Designing a nanobody against a BrnT family toxin

The site considered here, on a bacterial toxin of the BrnT family, poses a problem of mixed chemistry. Nonpolar side chains on its strands lie beside a loop with exposed backbone groups, and charged residues border both. A binder has to cover the nonpolar surface while compensating any polar group it takes away from water.

The target sequence is: MEFEWDSLKDQGNIKKHGISFDDAMQVFNDIHAIIIPDDRFDYQEDRFIITGEIMGRIHVVAYCERENNITRIISARKATRREVKRYANS

The starting binder, a 120-residue nanobody, is: DVQLVESGGGLVQPGGSLRLSCAASGDTKNIIRVGWYRQAPGKQRELVATILLRLPPKYADSVKGRFTISRDNAKNTVYLQMNSLRPEDTAVYYCNAIVYLGPDYLANYWGQGTLVTVSS

The two are predicted to dock like this:
């Protein structure tokens, strides 16, 4: 699995949420992770939300799939209490 | 509702192999994760292997390299191939499915379990 992202969005995510996309990649190694489709808007691409552990805390990472098994990271943040509960109940 | 039926358990000698099946039926189109759990006597249930929507399979460290999870979407069936079995793999194995019903609505379904005994 290979990853890509916009470097300016990565910098913004660090400032806003305190997590880099390089660290966010760890969520894809969590055996307990949950993935749901992100269909809240009419995106031009299929988007997904993965919830899982990064460095001991539950996070939510938005991503999409590109050609050739490339995963594009769009955003990452700490999970809310509701999202942590959903992860724990899965 | 989703119904899960496990099969393929049994008695095997150490070093042997078994293939478990989990057949899903009912309202299966929104399954987002299928997992195999196991529970040995006197122990807590533990996650062994998962297949998430569109991602590669993941495994617990204790079974990496010995167990393989796979799926047949046409049959709505998930398999657990268990090789190089050890006595500590003895447990009831459960299939679990998580169904996406909406942003705040995930449903959890469990099978009845299939017993795997690894013994001389």
């Amino acid at each position: 699995m290979e990853f890509e992202w916009d470097s300016l969005k990565d910098q913004g995510n660090i400032k806003k949420h305190g997590i880099s996309f390089d660290d966010a990649m760890q969520v894809f190694n969590d055996i307990h992770a949950i993935i749901i489709p992100d269909d809240r808007f009419d995106y031009q691409e299929d988007r997904f939300i993965i919830t899982g552990e990064i460095m001991g805390r539950i996070h939510v990472v938005a991503y999409c799939e590109r050609e050739n098994n490339i995963t594009r990271i769009i955003s990452a943040r700490k999970a809310t209490r509701r999202e942590v509960k959903r992860y724990a109940n899965s | 509702d989703v119904q899960l039926v496990e099969s393929g358990g049994g008695l095997v000698q150490p070093g042997g192999s078994l293939r478990l099946s989990c057949a899903a039926s009912g309202d299966t189109k929104n399954i987002i994760r299928v997992g195999w759990y196991r529970q040995a006597p006197g122990k807590q249930r533990e996650l062994v292997a998962t297949i998430l929507l569109r991602l590669p399979p993941k495994y617990a460290d204790s079974v990496k390299g010995r167990f393989t999870i796979s799926r047949d979407n046409a049959k709505n069936t998930v398999y657990l191939q268990m090789n190089s079995l050890r006595p500590e793999d003895t447990a009831v194995y459960y299939c679990n499915a998580i169904v996406y019903l909406g942003p705040d609505y995930l449903a959890n379904y469990w099978g009845q379990g299939t017993l795997v005994t690894v013994s001389s």

Residues are numbered sequentially along each chain, not by an antibody scheme, and mutations always refer to the binder. Every structure and outcome here is a computed prediction, not a laboratory measurement. Each design is made from, and compared with, the best one so far, called the working design.

We begin in CDR2 with P56L, and the bottom line is poorer predicted binding. The binder's P56 rests against target M1, whereas with leucine the complex cannot be modelled with confidence. Proline restricts the backbone as well as offering a nonpolar surface, so leucine may keep the right chemistry while losing a useful loop shape. Proline stays.

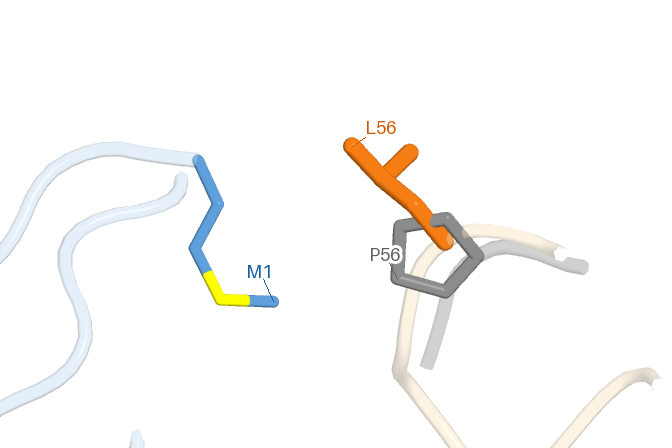
P56L beside target M1, with the old side chain in gray, the new one in orange and the target in blue. These views use one predicted model apiece and draw its polar contacts as dashes; some don't hold up in repeat predictions, and the text doesn't count them.

Judged against the working design, L53I/K58F confers greatly diminished predicted binding. In CDR2, the binder's L53 contacts target F48, while its K58 lies against target I31 and hydrogen bonds to the backbone of target F28. The mutant has no reliable placement. Isoleucine moves a branch nearer the backbone, and phenylalanine replaces a flexible donor with a rigid ring, but this design cannot separate the two effects. Neither is kept.

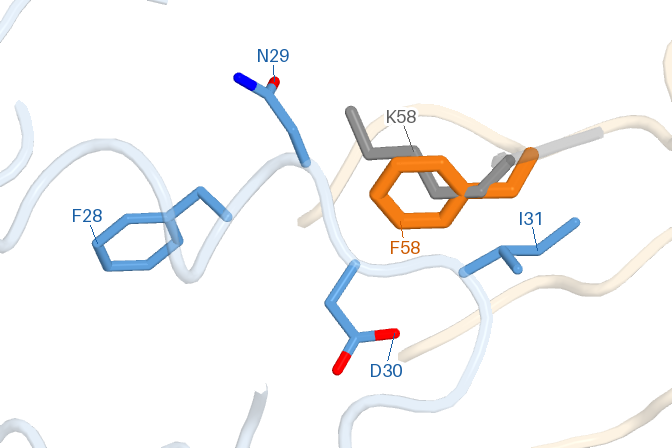
K58F with target F28, N29, D30 and I31.

R33W, compared with the working design, is predicted to reduce affinity sharply. The binder's R33, in CDR1, hydrogen bonds to the backbone of target H32. With tryptophan, no dependable complex emerges. A broad indole probably cannot reach that backbone as a long, flexible side chain can, and the mutation is dropped.

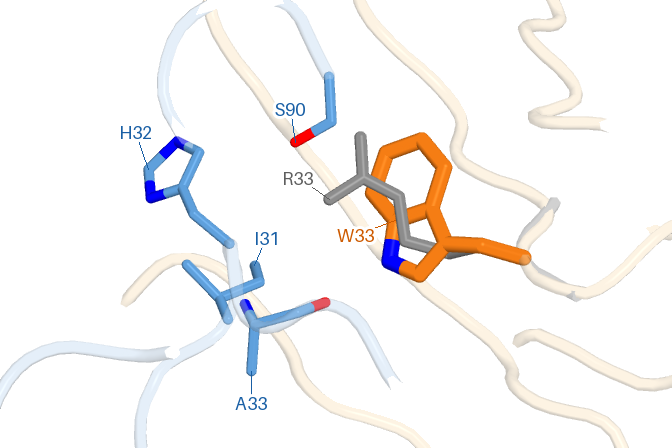
R33W laid onto the earlier design's pose, with target I31, H32, A33 and S90.

The likely effect of L106T is that binding gets much weaker. The binder's L106, in CDR3, leans on target R86, a reminder that arginine has a hydrocarbon stem available for nonpolar contact. Threonine is shorter and more polar and may cover that surface poorly, although its complex is too uncertain to inspect. Leucine remains.

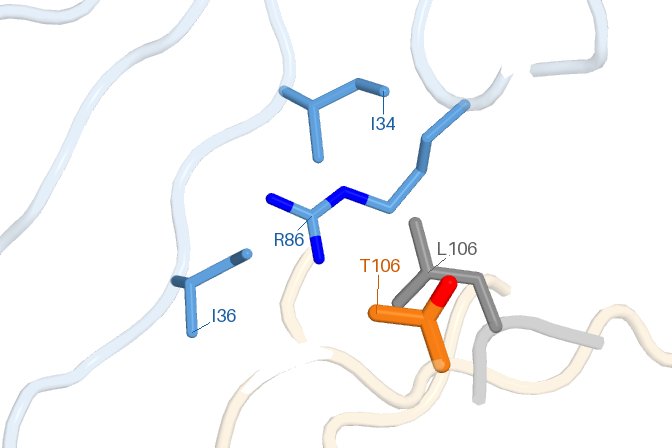
L106T with target I34, I36 and R86.

For N108M, also in CDR3, the direction of predicted binding is downward. The binder's N108 hydrogen bonds to the backbone of target N89. Methionine has no amide with which to repeat that bond, a plausible reason why the mutant finds no well-defined position on the target. The starting sequence is still the working design.

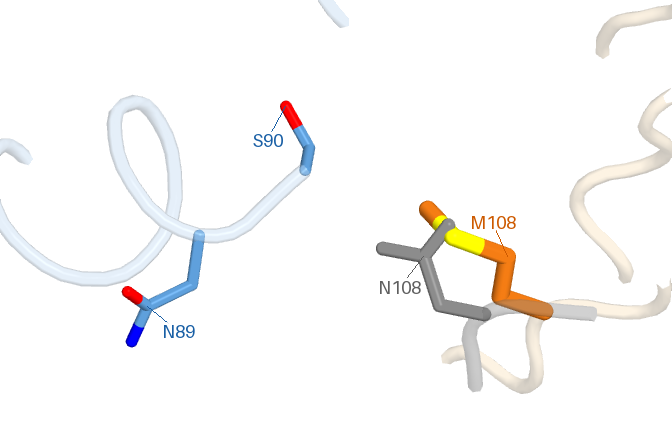
N108M with target N89 and S90.

What I32V/K58L produces is much tighter predicted binding. In CDR1, the binder's I32 only grazes target I35 and I36, and valine keeps just the slight contact with I35. At binder position 58, leucine gives up the hydrogen bond to target F28 and settles against target N29 and I31. Elsewhere, binder T50 now meets target I31 and binder L53 meets target I35, while binder R54 loses its close packing with target F48 and E65 but keeps its salt bridge to the latter.

Better nonpolar coverage around target I31 is a reasonable explanation, but the mutations arrive together and neither can claim the gain alone. Both enter the working design.

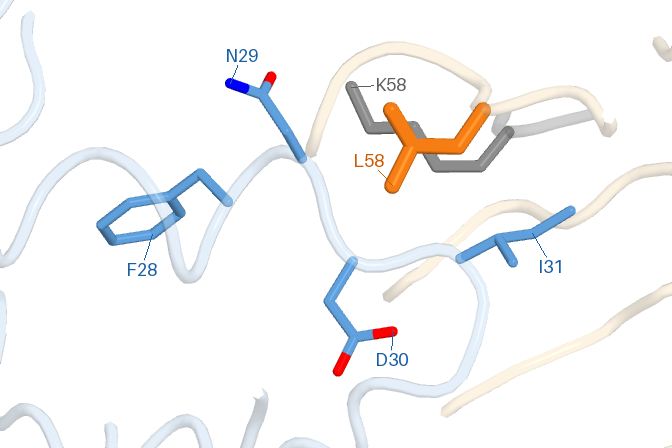
K58L with target F28, N29, D30 and I31.

The bottom line on R33L is far poorer predicted binding. In the working design, the binder's R33 hydrogen bonds to the backbone of both target H32 and A33. The leucine side chain can make neither bond, and the mutant cannot be placed reliably. Since leucine fails as tryptophan does, excess bulk alone seems an insufficient explanation. The mutation is discarded.

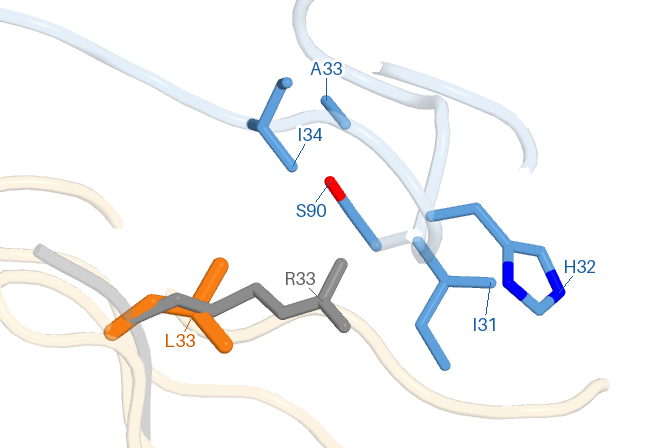
R33L laid onto the earlier design's pose, with target I31, H32, A33, I34 and S90.

Judged against the working design, R33K confers improved predicted binding. Lysine retains the hydrogen bond to the backbone of target A33 and trades the one to target H32 for one to target I31. Taken together, the variants suggest that this loop favors a flexible, positively charged donor, and that lysine's compact tip fits its backbone carbonyls better than arginine's broad one. R33K is carried forward.

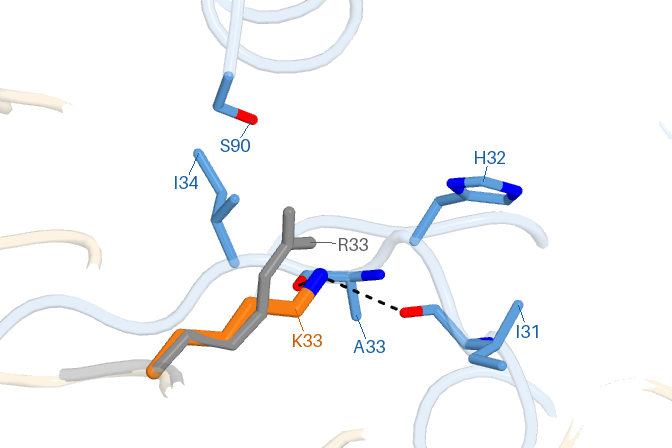
R33K with target I31, H32, A33, I34 and S90.

T50Y/R54Y, compared with the working design, is predicted to reduce affinity greatly. Before these CDR2 mutations, binder T50 touches target I31 and binder R54 pairs with target E65; afterward, the arrangement of the two proteins is uncertain. One tyrosine may crowd the space that threonine fills, and the other removes a charge. The blame cannot be divided, and both are set aside.

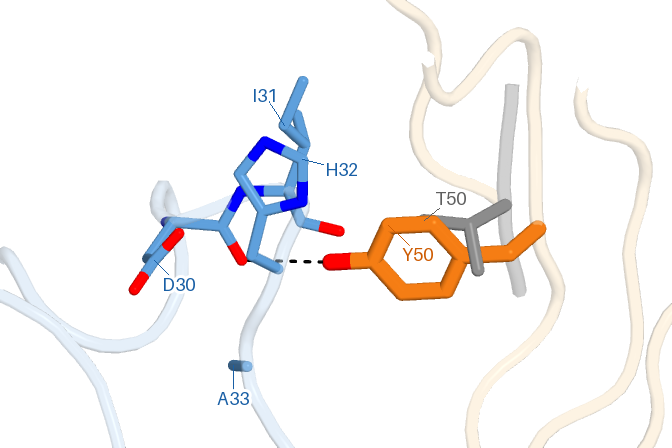
T50Y with target D30, I31, H32 and A33.

The expected effect of L53R/R54K is that binding gets neither appreciably stronger nor weaker. Arginine at binder position 53 keeps leucine's contacts with target I35 and F48 and takes over the salt bridge to target E65, which the new lysine only brushes. Binder L55 loses contact with target Y63. The charge pair has essentially moved one position, which may explain the even result. The working design is unchanged.

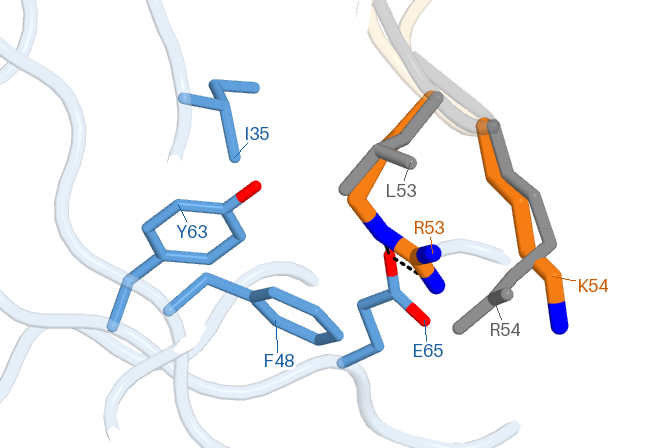
L53R/R54K with target I35, F48, Y63 and E65.

For R54G, the direction of predicted binding is upward. Glycine gives up the salt bridge and scarcely reaches target E65. Binder L53 also loses its contacts with target I35 and F48, and binder L55 its contact with target I35. These losses do not explain the gain. Glycine may let CDR2 adopt a less strained turn, but that is conjecture. The lesson is that a salt bridge seen in a model can be dispensable. R54G joins the working design.

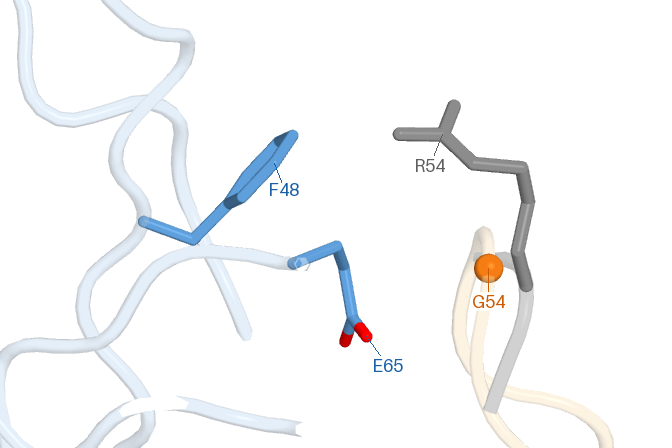
R54G with target F48 and E65.

What L55S/P56A produces is much weaker predicted binding. The binder's L55 sits among target M1, F28 and Y63, and its P56 also touches target M1. The double mutant yields no trustworthy complex. Serine probably leaves this nonpolar patch poorly covered, and alanine may loosen the loop, though their shares are unknown. Neither is retained.

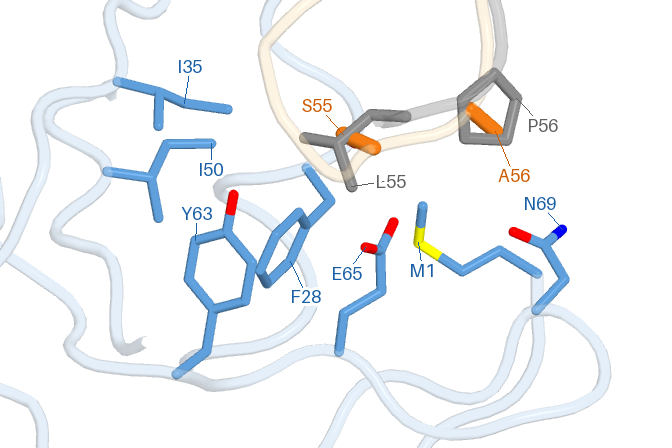
L55S/P56A with surrounding target residues, including M1, F28, I35 and Y63.

For L52W, the bottom line is far poorer predicted binding. The binder's L52, in CDR2, lies across target A33, I34 and I35, where the loop runs into a strand. Tryptophan is also hydrophobic but much larger, and may hold the two surfaces apart. With no reliable model of the mutant, crowding remains an inference. Leucine stays.

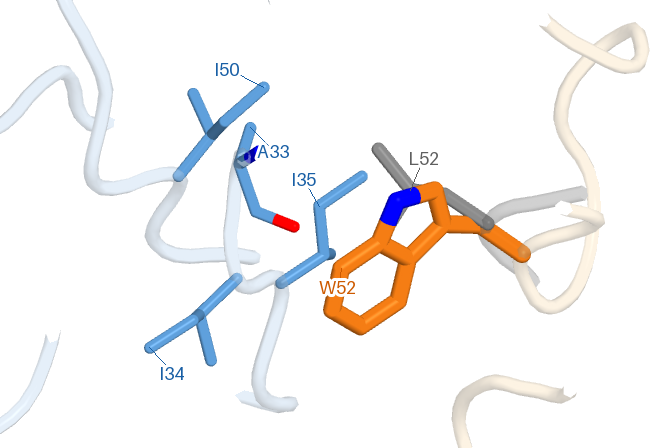
L52W with target A33, I34, I35 and I50.

Judged against the working design, L58F confers greatly diminished predicted binding. The binder's L58 fits against target N29 and I31, while phenylalanine leaves the binding geometry unresolved. This time phenylalanine is tested alone, so the loss belongs to it. The position accommodates lysine and leucine, which suggests room for an aliphatic chain but not a rigid ring. The mutation is dropped.

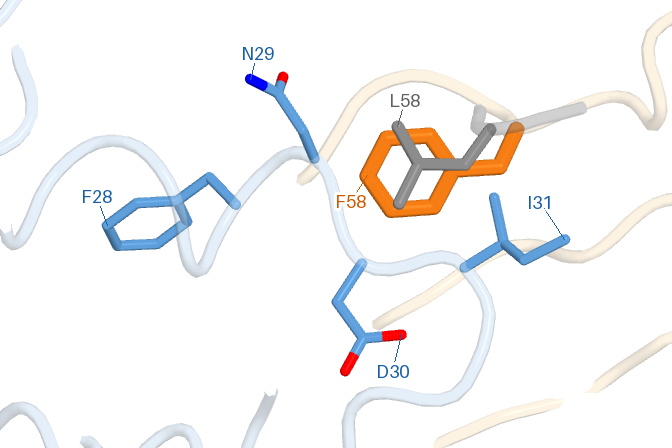
L58F with target F28, N29, D30 and I31.

V32L, compared with the working design, is predicted to leave affinity about the same. Where the binder's valine only skims target I35, leucine makes fuller contact with target I35 and P37. Binder Y100, however, loses its contact with target I36, so gain and loss may cancel. Valine is retained.

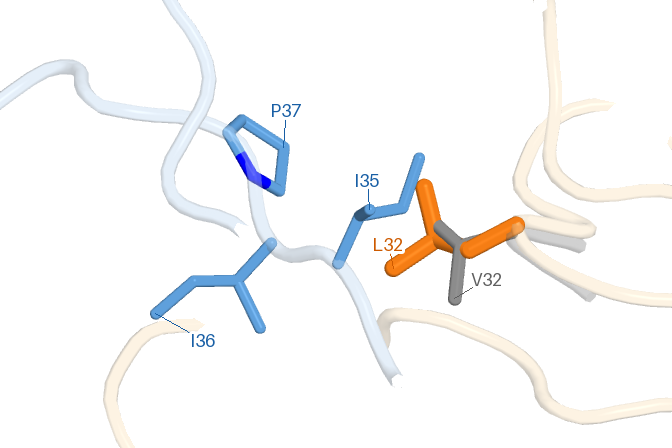
V32L with target I35, I36 and P37.

The expected effect of L55V is that binding gets much weaker. Valine still touches target M1 and F28, but contacts target I35 in place of Y63. Binder L52 also loses its contacts with target A33 and I34. A shorter side chain, branched next to the backbone, seems both to lack reach and to disturb its neighbors, and a need for reach would fit the earlier serine design too. Leucine is kept.

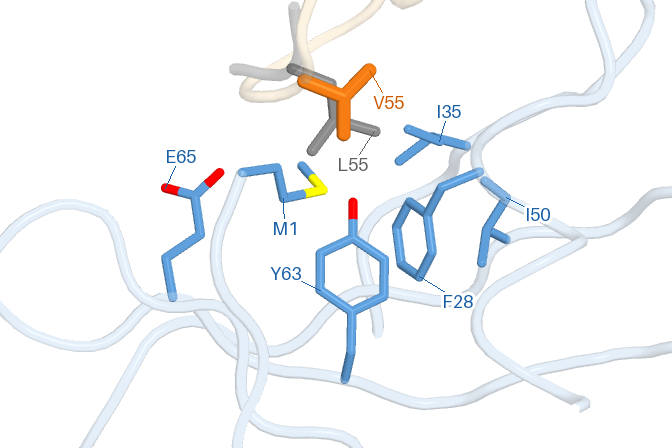
L55V with target M1, F28, I35, I50, Y63 and E65.

For Y100R, the direction of predicted binding is steeply downward. The binder's Y100, in CDR3, lies against target I36 and P37, and with arginine no convincing complex is found. An aromatic face probably suits these nonpolar residues better than a charged chain, even with target D39 nearby. Tyrosine stays.

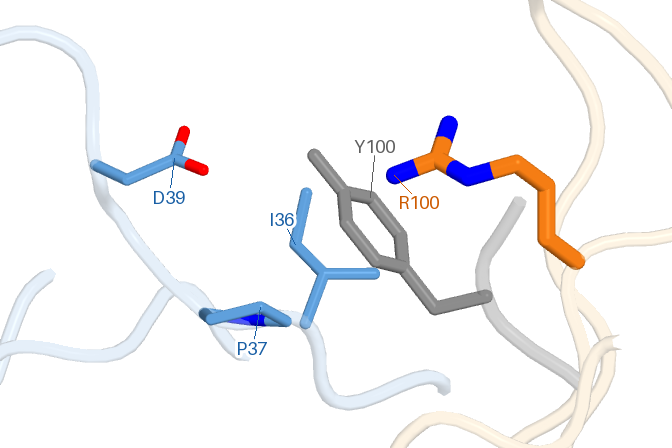
Y100R with target I36, P37 and D39.

The best design overall carries I32V/R33K/R54G/K58L. It is predicted to bind far better than the start, and its interface is modelled with confidence.

Its sequence is: DVQLVESGGGLVQPGGSLRLSCAASGDTKNIVKVGWYRQAPGKQRELVATILLGLPPLYADSVKGRFTISRDNAKNTVYLQMNSLRPEDTAVYYCNAIVYLGPDYLANYWGQGTLVTVSS

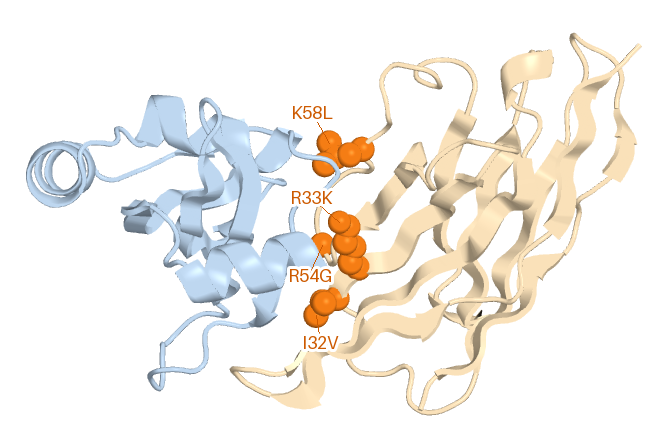
The whole final complex, with the target in pale blue, the binder in pale orange and the side chains that differ from the start as orange spheres.

Against this target, the predictions favor closely fitted nonpolar side chains around a flexible, positive hydrogen bond donor. That donor is at binder position 33, where lysine, the best residue tried, reaches the backbone of target I31 and A33. Binder L47, T50 and L58 surround target I31, and binder L52 covers target A33 through I35. Binder L55 reaches target M1, F28 and Y63, with binder P56 beside it. In CDR3, the predictions favor tyrosine at 100 against target I36 and P37, and leucine at 106 against target I36 and R86. Binder D104 forms salt bridges with target R82 and R86 in the final model, though no mutation tests their value.

The predictions leave some freedom among aliphatic residues at binder position 32, and prefer glycine at 54 to an arginine paired with target E65. On the binder, they disfavor aromatic rings at 52 and 58, hydrophobic residues at 33, shorter side chains at 55 and 106, arginine at 100, and the tested replacements of P56 and N108. Hydrophobicity alone appears insufficient here: each side chain also needs the length and shape that its patch of the target allows.